Q: The target is a nuclear transport factor 2 family protein from Actinomadura: MTSPVLTDQNRLLVLEAVSRFGASDIAGFTELLGEDFVSHNPRVAHDPATQSGRQAFADFLSGPGSAHLRDATVAAKHVLADDALVAVHTHVATPQGDLATVDLFRLDAGKIVEHWDVVQPVPEQVLHPHGMF

The starting nanobody is: QVQLVESGGGLVQAGGSLRLSCAASGRPVSSLTTGWFRQAPGKERDIVAAIVREGGIEYYADSVKGRFTISRDNAKNTVYLQMNSLKPEDTAVYYCNALYPSSSSSGIDNSWGQGTQVTVSS

Folding the sequences together gives this model.
């Protein structure tokens, strides 16, 4: 067993990040990232020779590739954590259609240092009454 | 910078209810991500529930879902934990925690209260 308090604090840190993202607080969100933060999101442009990963992600969040997310409503549905990873299952509602996402964050020393995501559109028809959340 | 004071603990029979209060000072509770943790005898401190500063996202540990409700009263600068259908295994010292941006670094600071005892008798 690892440190349950540390795991739970990491969970809260990621929920804080989701809250800042949902409020379009890009500067506040990027304060939670380590300088050498790495995102595996394939739409985030990053040349490590010219800028930090934190700055690259901040540029992405302010840029045209993420414009549809700035009008979104964000609701965390499930949050799972272990020693170093936090996974957040999120309903992202946008004017252009809803998304079901899972974002994984790796934490180190109170900072988010690595990120992966999986994104699935919520279809117009779900073939059962359970929904996607 | 942020001070937290818990209250509302006590002795209650199984099936009963208690409401814990966490009074904050130094910052508005609307600017804090606030959580309740508990520590049972011989165990480590574990999260129970949390409410984030913006959007009002709530988190509950599986063991308390459907029985516990976290809420925030901005006028009183207080976070509450309503505990219903209490079980003996809920017996613990309950601590309030707040996360907030560090004013002197690029990180996150947190504050803990001193705790309030909850004892659930069978």
């Amino acid at each position: 067993m690892t440190s349950p308090v540390l795991t739970d604090q990491n969970r809260l840190l990621v929920l804080e990040a989701v809250s800042r993202f949902g409020a379009s607080d890009i500067a506040g969100f990027t304060e939670l990232l380590g300088e050498d933060f790495v995102s595996h999101n394939p739409r985030v442009a990053h040349d490590p020779a010219t800028q930090s990963g934190r700055q690259a992600f901040a540029d992405f969040l302010s840029g045209p590739g993420s414009a549809h997310l700035r009008d979104a409503t964000v609701a965390a549905k499930h949050v799972l954590a272990d020693d170093a990873l936090v996974a957040v299952h999120t309903h992202v509602a946008t004017p252009q259609g809803d998304l079901a996402t899972v974002d994984l964050f790796r934490l180190d020393a109170g900072k988010i240092v690595e990120h992966w995501d999986v994104v699935q559109p919520v279809p117009e028809q779900v073939l059962h009454p359970h929904g996607m959340f | 910078q942020v001070q937290l004071v818990e209250s509302g603990g006590g002795l209650v029979q199984a099936g009963g209810s208690l409401r814990l209060s966490c009074a904050a000072s130094g910052r508005p509770v609307s600017s804090l991500t606030t959580g309740w943790f508990r520590q049972a005898p011989g165990k480590e401190r574990d999260i129970v529930a949390a409410i984030v500063r913006e959007g009002g996202i709530e988190y509950y540990a599986d063991s308390v879902k459907g029985r516990f409700t976290i809420s925030r009263d901005n006028a009183k600068n207080t976070v509450y934990l309503q505990m219903n259908s209490l079980k003996p295994e809920d017996t613990a010292v309950y601590y309030c925690n707040a996360l907030y941006p560090s004013s002197s670094s690029s990180g996150i600071d947190n504050s803990w209260g001193q705790g309030t005892q909850v004892t659930v008798s069978s």

How does it sit?

A: Its framework and CDR2 lie along a target helix, covering Asp8, Leu12 and Leu15, while CDR3 reaches the target's Leu13 and Lys111. Numbering is sequential along each chain, with no antibody scheme. All structures and outcomes here are a model's predictions, unconfirmed by measurement.

Q: What does Ile108Ala do in CDR3, where isoleucine rests against target Leu13?

A: The design comes out ahead in the prediction and becomes the parent for further substitutions. Alanine only grazes target Leu13 and Gly110, and binder Ser106 loses its backbone hydrogen bond to target Lys111. These contacts don't explain the gain.

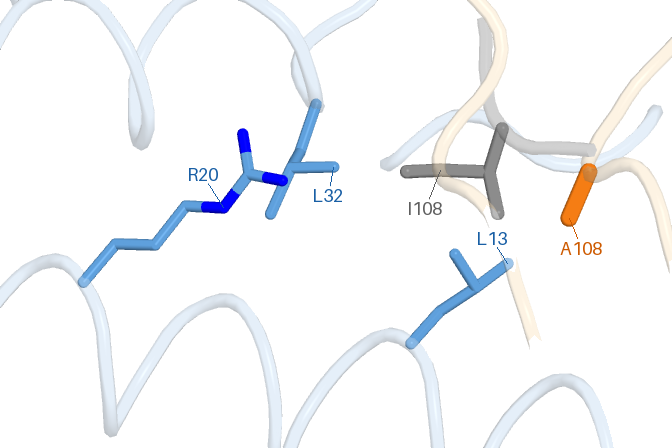
Ile108Ala with target Leu13, Arg20 and Leu32; the old side chain is gray, the new orange and the target's residues blue. The close-ups each come from a single predicted structure, whose polar contacts are dashed; the text follows the consensus of the predictions, so the two can differ.

Q: And Ser103Glu, at a CDR3 serine with no stable target contact?

A: It comes out behind, so serine stays. Glutamate finds no lasting partner either, leaving the cause unclear.

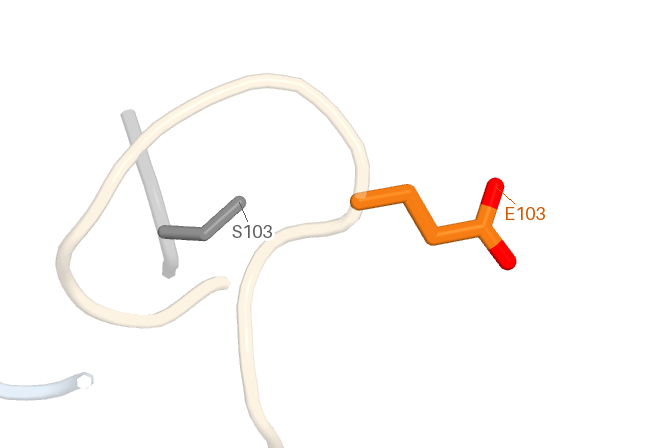
Ser103Glu, with the old binder laid onto the new pose.

Q: Thr33 in CDR1 touches target Leu12 and hydrogen-bonds to Glu16. What about Thr33Asn?

A: That falls far behind and is dropped. The nanobody can no longer be placed reliably. Threonine probably suits both neighbours, offering a methyl to the leucine and a hydroxyl to the glutamate, a combination asparagine lacks.

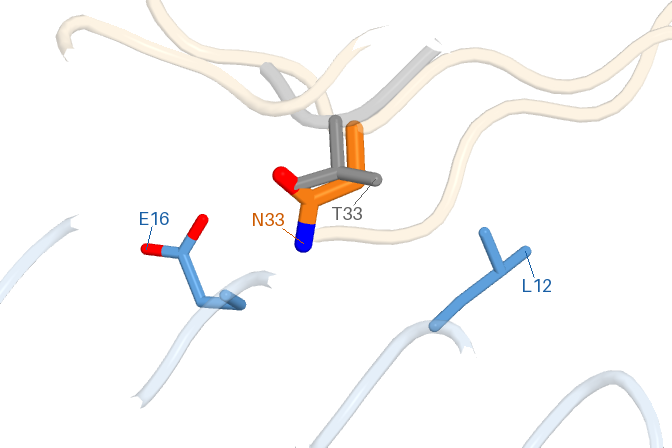
Thr33Asn with target Leu12 and Glu16.

Q: Arg53 in CDR2 forms salt bridges with target Glu16 and Asp25 and lies against Arg20. How does Arg53Ala fare?

A: It comes out ahead and is kept. Alanine just brushes target Glu16 and Ser19, while binder Asn97 gains a hydrogen bond to target Gln9. Removing a positive charge beside target Arg20 may outweigh the lost salt bridges.

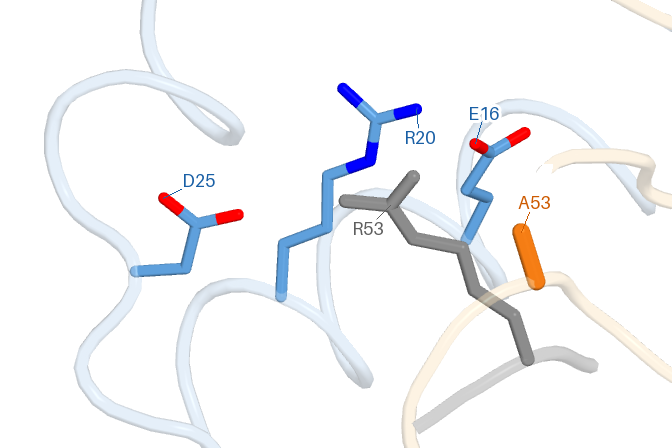
Arg53Ala with target Glu16, Arg20 and Asp25.

Q: Its neighbour Val52 sits against target Leu15 and Glu16. What happens with Val52Lys?

A: The prediction puts it far behind, and valine stays. No dependable pose emerges, perhaps because burying a charge beside a leucine is costly.

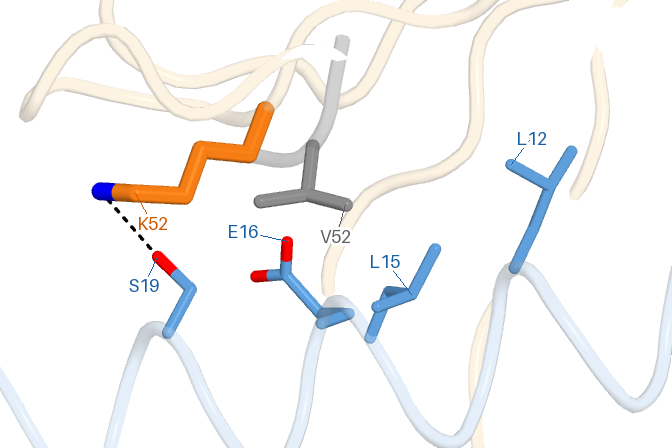
Val52Lys with target Leu12, Leu15, Glu16 and Ser19.

Q: And Val52Tyr, at that same contact?

A: Also far behind, so the parent stands. The placement is again uncertain; the ring is probably too bulky here.

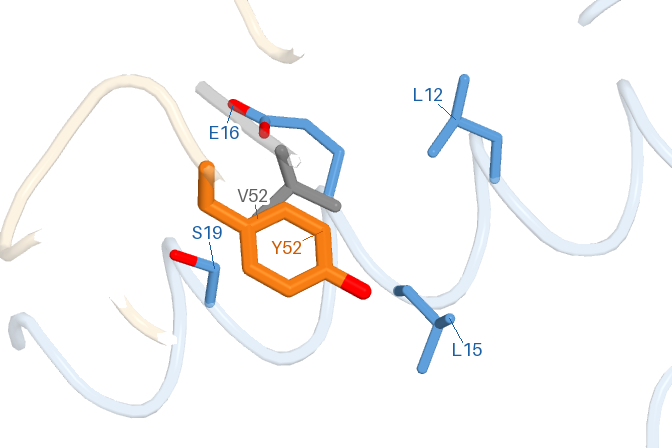
Val52Tyr with target Leu12, Leu15, Glu16 and Ser19.

Q: What about Ala53Tyr with Asp109Val? The alanine skims target Glu16 and Ser19, and the CDR3 aspartate has no regular partner.

A: Together they come out far behind, and neither is kept. Tyrosine lies against target Glu16 and Arg20 and gains hydrogen bonds to Ser19 and Asp25, while valine finds no stable contact. The added contacts don't explain the loss, and neither substitution can be blamed alone.

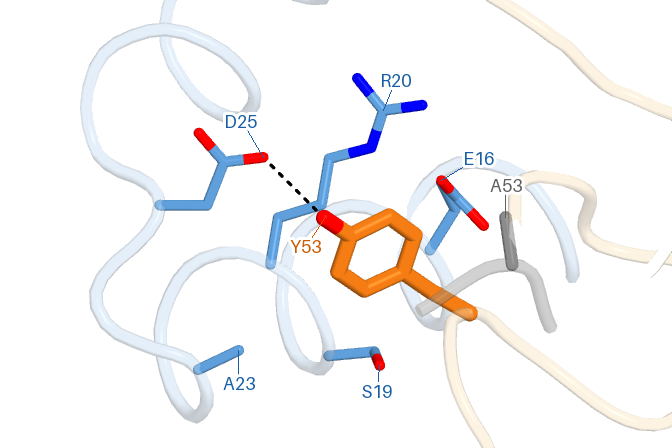
Ala53Tyr with target Glu16, Ser19, Arg20 and Asp25.

Q: How does Val52Leu do, where valine meets target Leu15 and Glu16?

A: This design comes out ahead and becomes the parent. Leucine keeps the Leu15 contact, and binder Glu54 gains a backbone hydrogen bond to target Glu16 and contact with Ser19. Given lysine and tyrosine, the site seems to prefer a moderately sized aliphatic side chain.

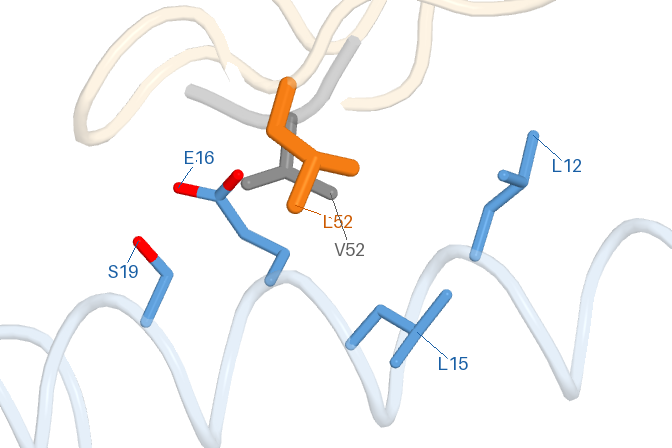
Val52Leu with target Leu12, Leu15, Glu16 and Ser19.

Q: Asn110 in CDR3 hydrogen-bonds to target Gln9. What does Asn110His change?

A: It comes out about level, so asparagine stays. Histidine leans on Gln9 instead, and binder Leu99 reaches target Leu13, possibly offsetting the lost bond.

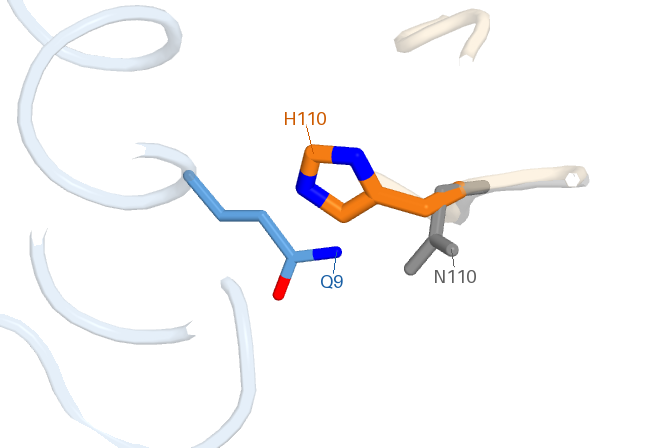
Asn110His with target Gln9.

Q: What about Pro101Phe with Ser106Gly in CDR3? Proline touches target Glu31, and serine hydrogen-bonds to target Arg54 and the Leu33 backbone.

A: The pair comes out ahead, and both carry forward. Phenylalanine spans target Glu16, Arg20, Glu31 and Leu32, while glycine keeps only glancing contacts. The ring may cover more surface and glycine may relax the loop, but their contributions can't be separated.

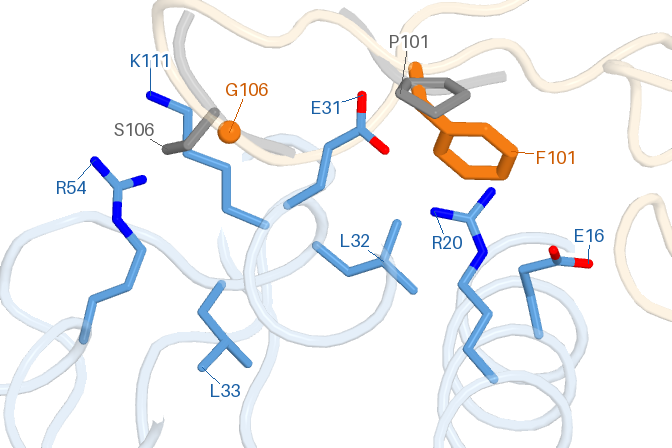
Pro101Phe and Ser106Gly with target Glu16, Arg20, Glu31, Leu32, Leu33 and Arg54.

Q: Binder Ala108 now shares a backbone hydrogen bond with target Gly110. And Ala108Asp?

A: It is roughly even with the parent and isn't adopted. Aspartate holds no lasting contact, suggesting that this bond is dispensable.

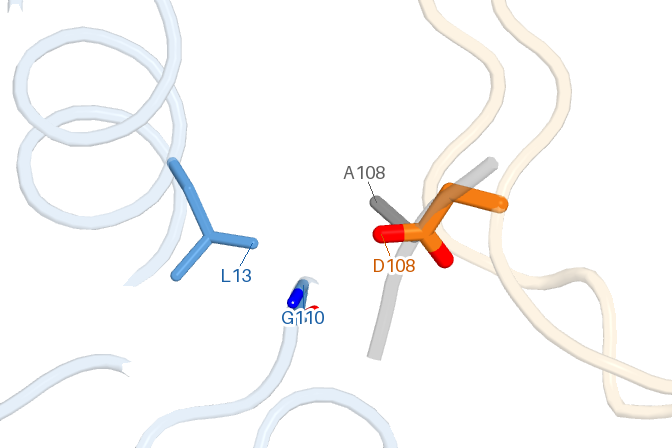
Ala108Asp with target Leu13 and Gly110.

Q: Binder Ser103 now grazes target Glu31. How does Ser103Asn compare?

A: About level, so serine remains. Asparagine's contact is just as faint, as might be expected of a neutral swap at the interface's edge.

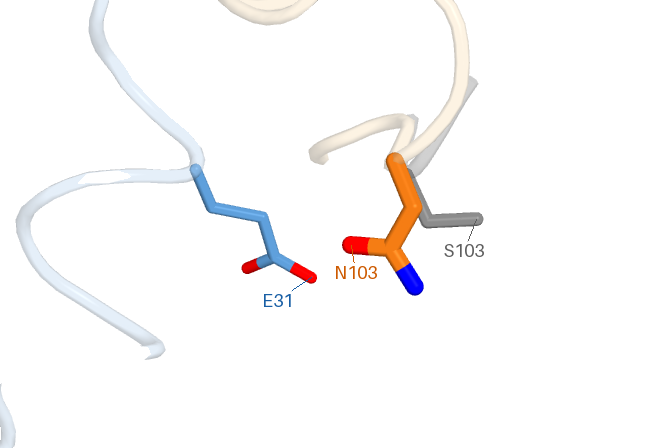
Ser103Asn with target Glu31.

Q: And Ser102Ile, at the adjacent serine, which lacks a stable partner?

A: The prediction hardly moves, and the parent stays. Isoleucine skims target Glu31, and binder Ser103 settles against it. Probably too little of the isoleucine is buried to help.

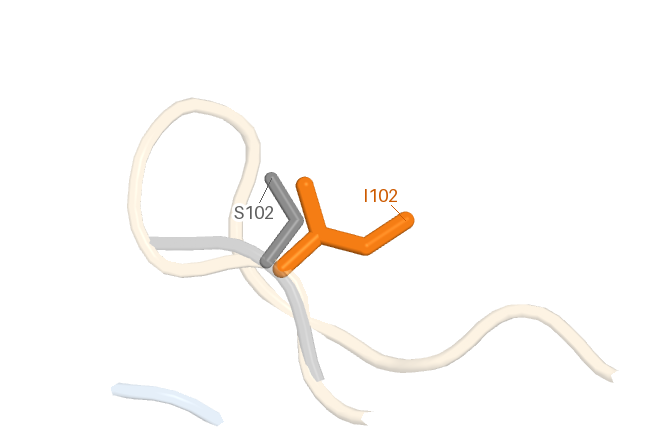
Ser102Ile in the binder.

Q: What about Asn97Tyr with Ser102Gly? That CDR3 asparagine hydrogen-bonds to target Gln9, while the serine is unengaged.

A: They come out about even and aren't kept. Tyrosine rests on target Gln9 and Leu12, and glycine's backbone bonds to Glu31, but binder positions 97 and 110 both lose their hydrogen bonds to Gln9. Gains and losses may cancel.

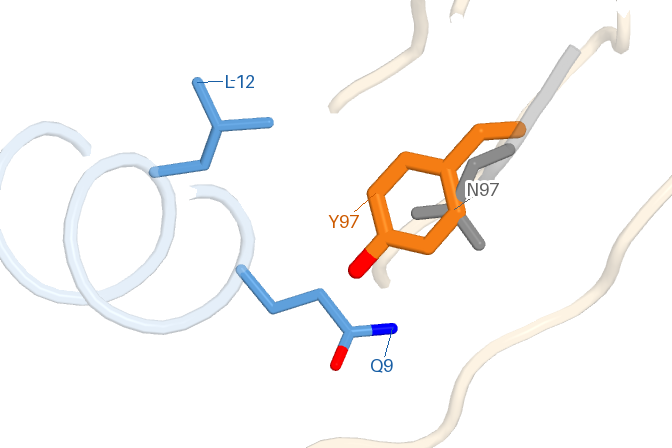
Asn97Tyr with target Gln9 and Leu12.

Q: Binder Phe101 covers target Glu16, Arg20, Glu31 and Leu32. What does Phe101Tyr do?

A: It roughly ties, so phenylalanine stays. Tyrosine keeps those contacts except Glu31, suggesting that the ring does the work and the hydroxyl adds little.

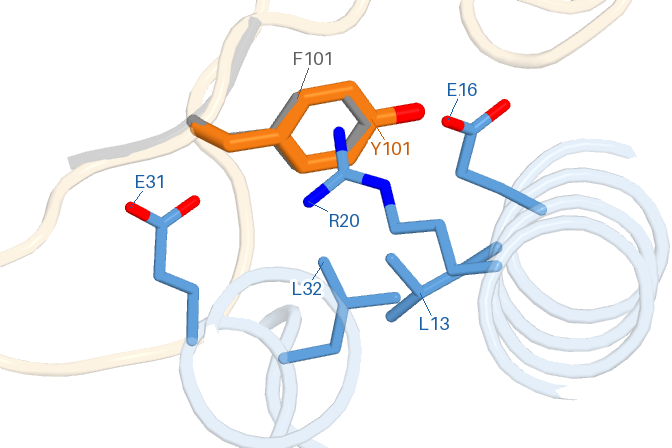
Phe101Tyr with target Glu16, Arg20, Glu31 and Leu32.

Q: Leu99 in CDR3 nestles against target Gln9 and Leu12. How about Leu99His?

A: It comes out far behind and is discarded. Histidine merely brushes target Leu13, and binder Gly107 and Ala108 lose their backbone bonds to the target. A polar ring probably fits this greasy patch poorly and unsettles the loop.

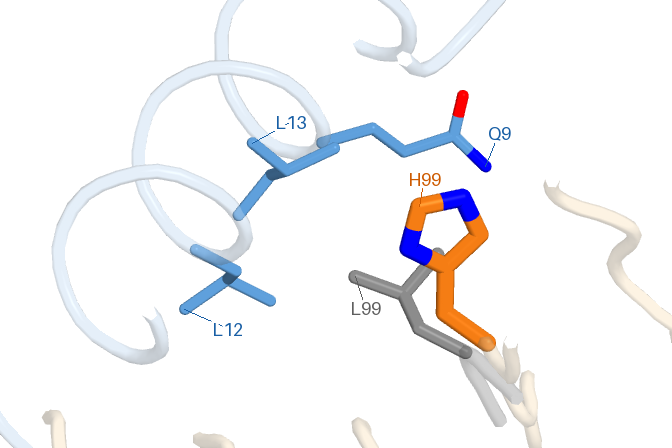
Leu99His with target Gln9, Leu12 and Leu13.

Q: Glu54 in CDR2 bonds through its backbone to target Glu16 and Ser19, touches Arg20 and Ala23, and lies near the like-charged Asp25. What about Glu54Thr?

A: It comes out about level, and glutamate stays. Threonine keeps both backbone bonds, adds a hydrogen bond to Glu16 and removes the charge. The backbone may matter more here than the side chain.

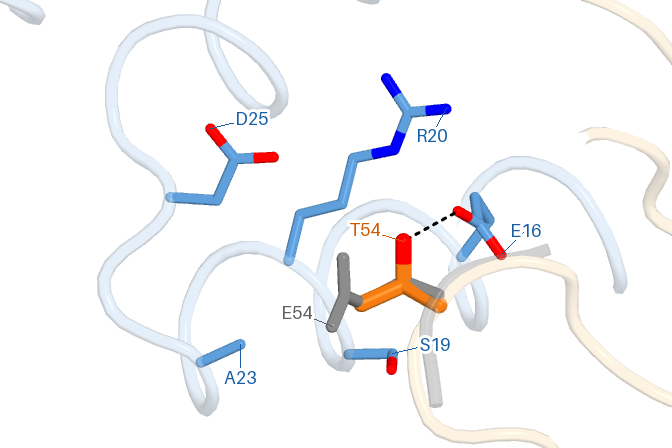
Glu54Thr with target Glu16, Ser19, Arg20, Ala23 and Asp25.

Q: Which design is best overall?

A: The one carrying Val52Leu, Arg53Ala, Pro101Phe, Ser106Gly and Ile108Ala: QVQLVESGGGLVQAGGSLRLSCAASGRPVSSLTTGWFRQAPGKERDIVAAILAEGGIEYYADSVKGRFTISRDNAKNTVYLQMNSLKPEDTAVYYCNALYFSSSSGGADNSWGQGTQVTVSS

It comes out far ahead of the start in the prediction, with a confidently modelled interface.

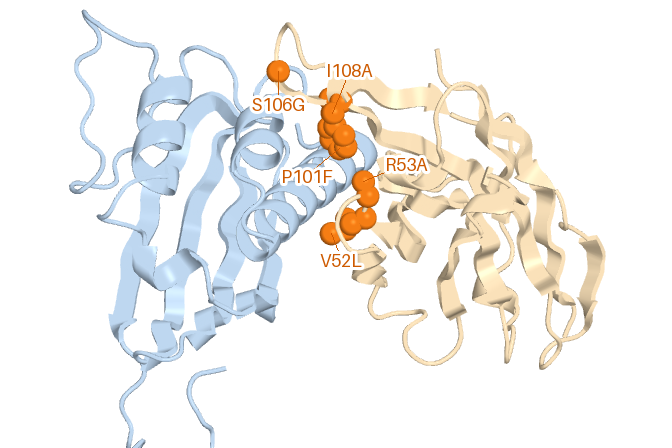
The final complex, with the target pale blue, the binder pale orange and the changed side chains as orange spheres.

Q: What does this target want from a binder?

A: The predictions favor nonpolar cover for target Leu12 and Leu15, supplied by binder Ile47, Ala50, Leu52, Tyr59 and Leu99. Around that core, binder Thr33 hydrogen-bonds to target Glu16, and binder Asn97 and Asn110 make replaceable bonds to target Gln9, while CDR2 and CDR3 add backbone bonds.

In the binder, they favor alanine over arginine at 53 and over isoleucine at 108, and an aromatic ring at 101 together with glycine at 106. They disfavor lysine or tyrosine at 52, asparagine at 33, histidine at 99, tyrosine at 53 paired with valine at 109 and, less strongly, glutamate at 103. Extra contacts alone, even salt bridges, don't guarantee better predicted binding.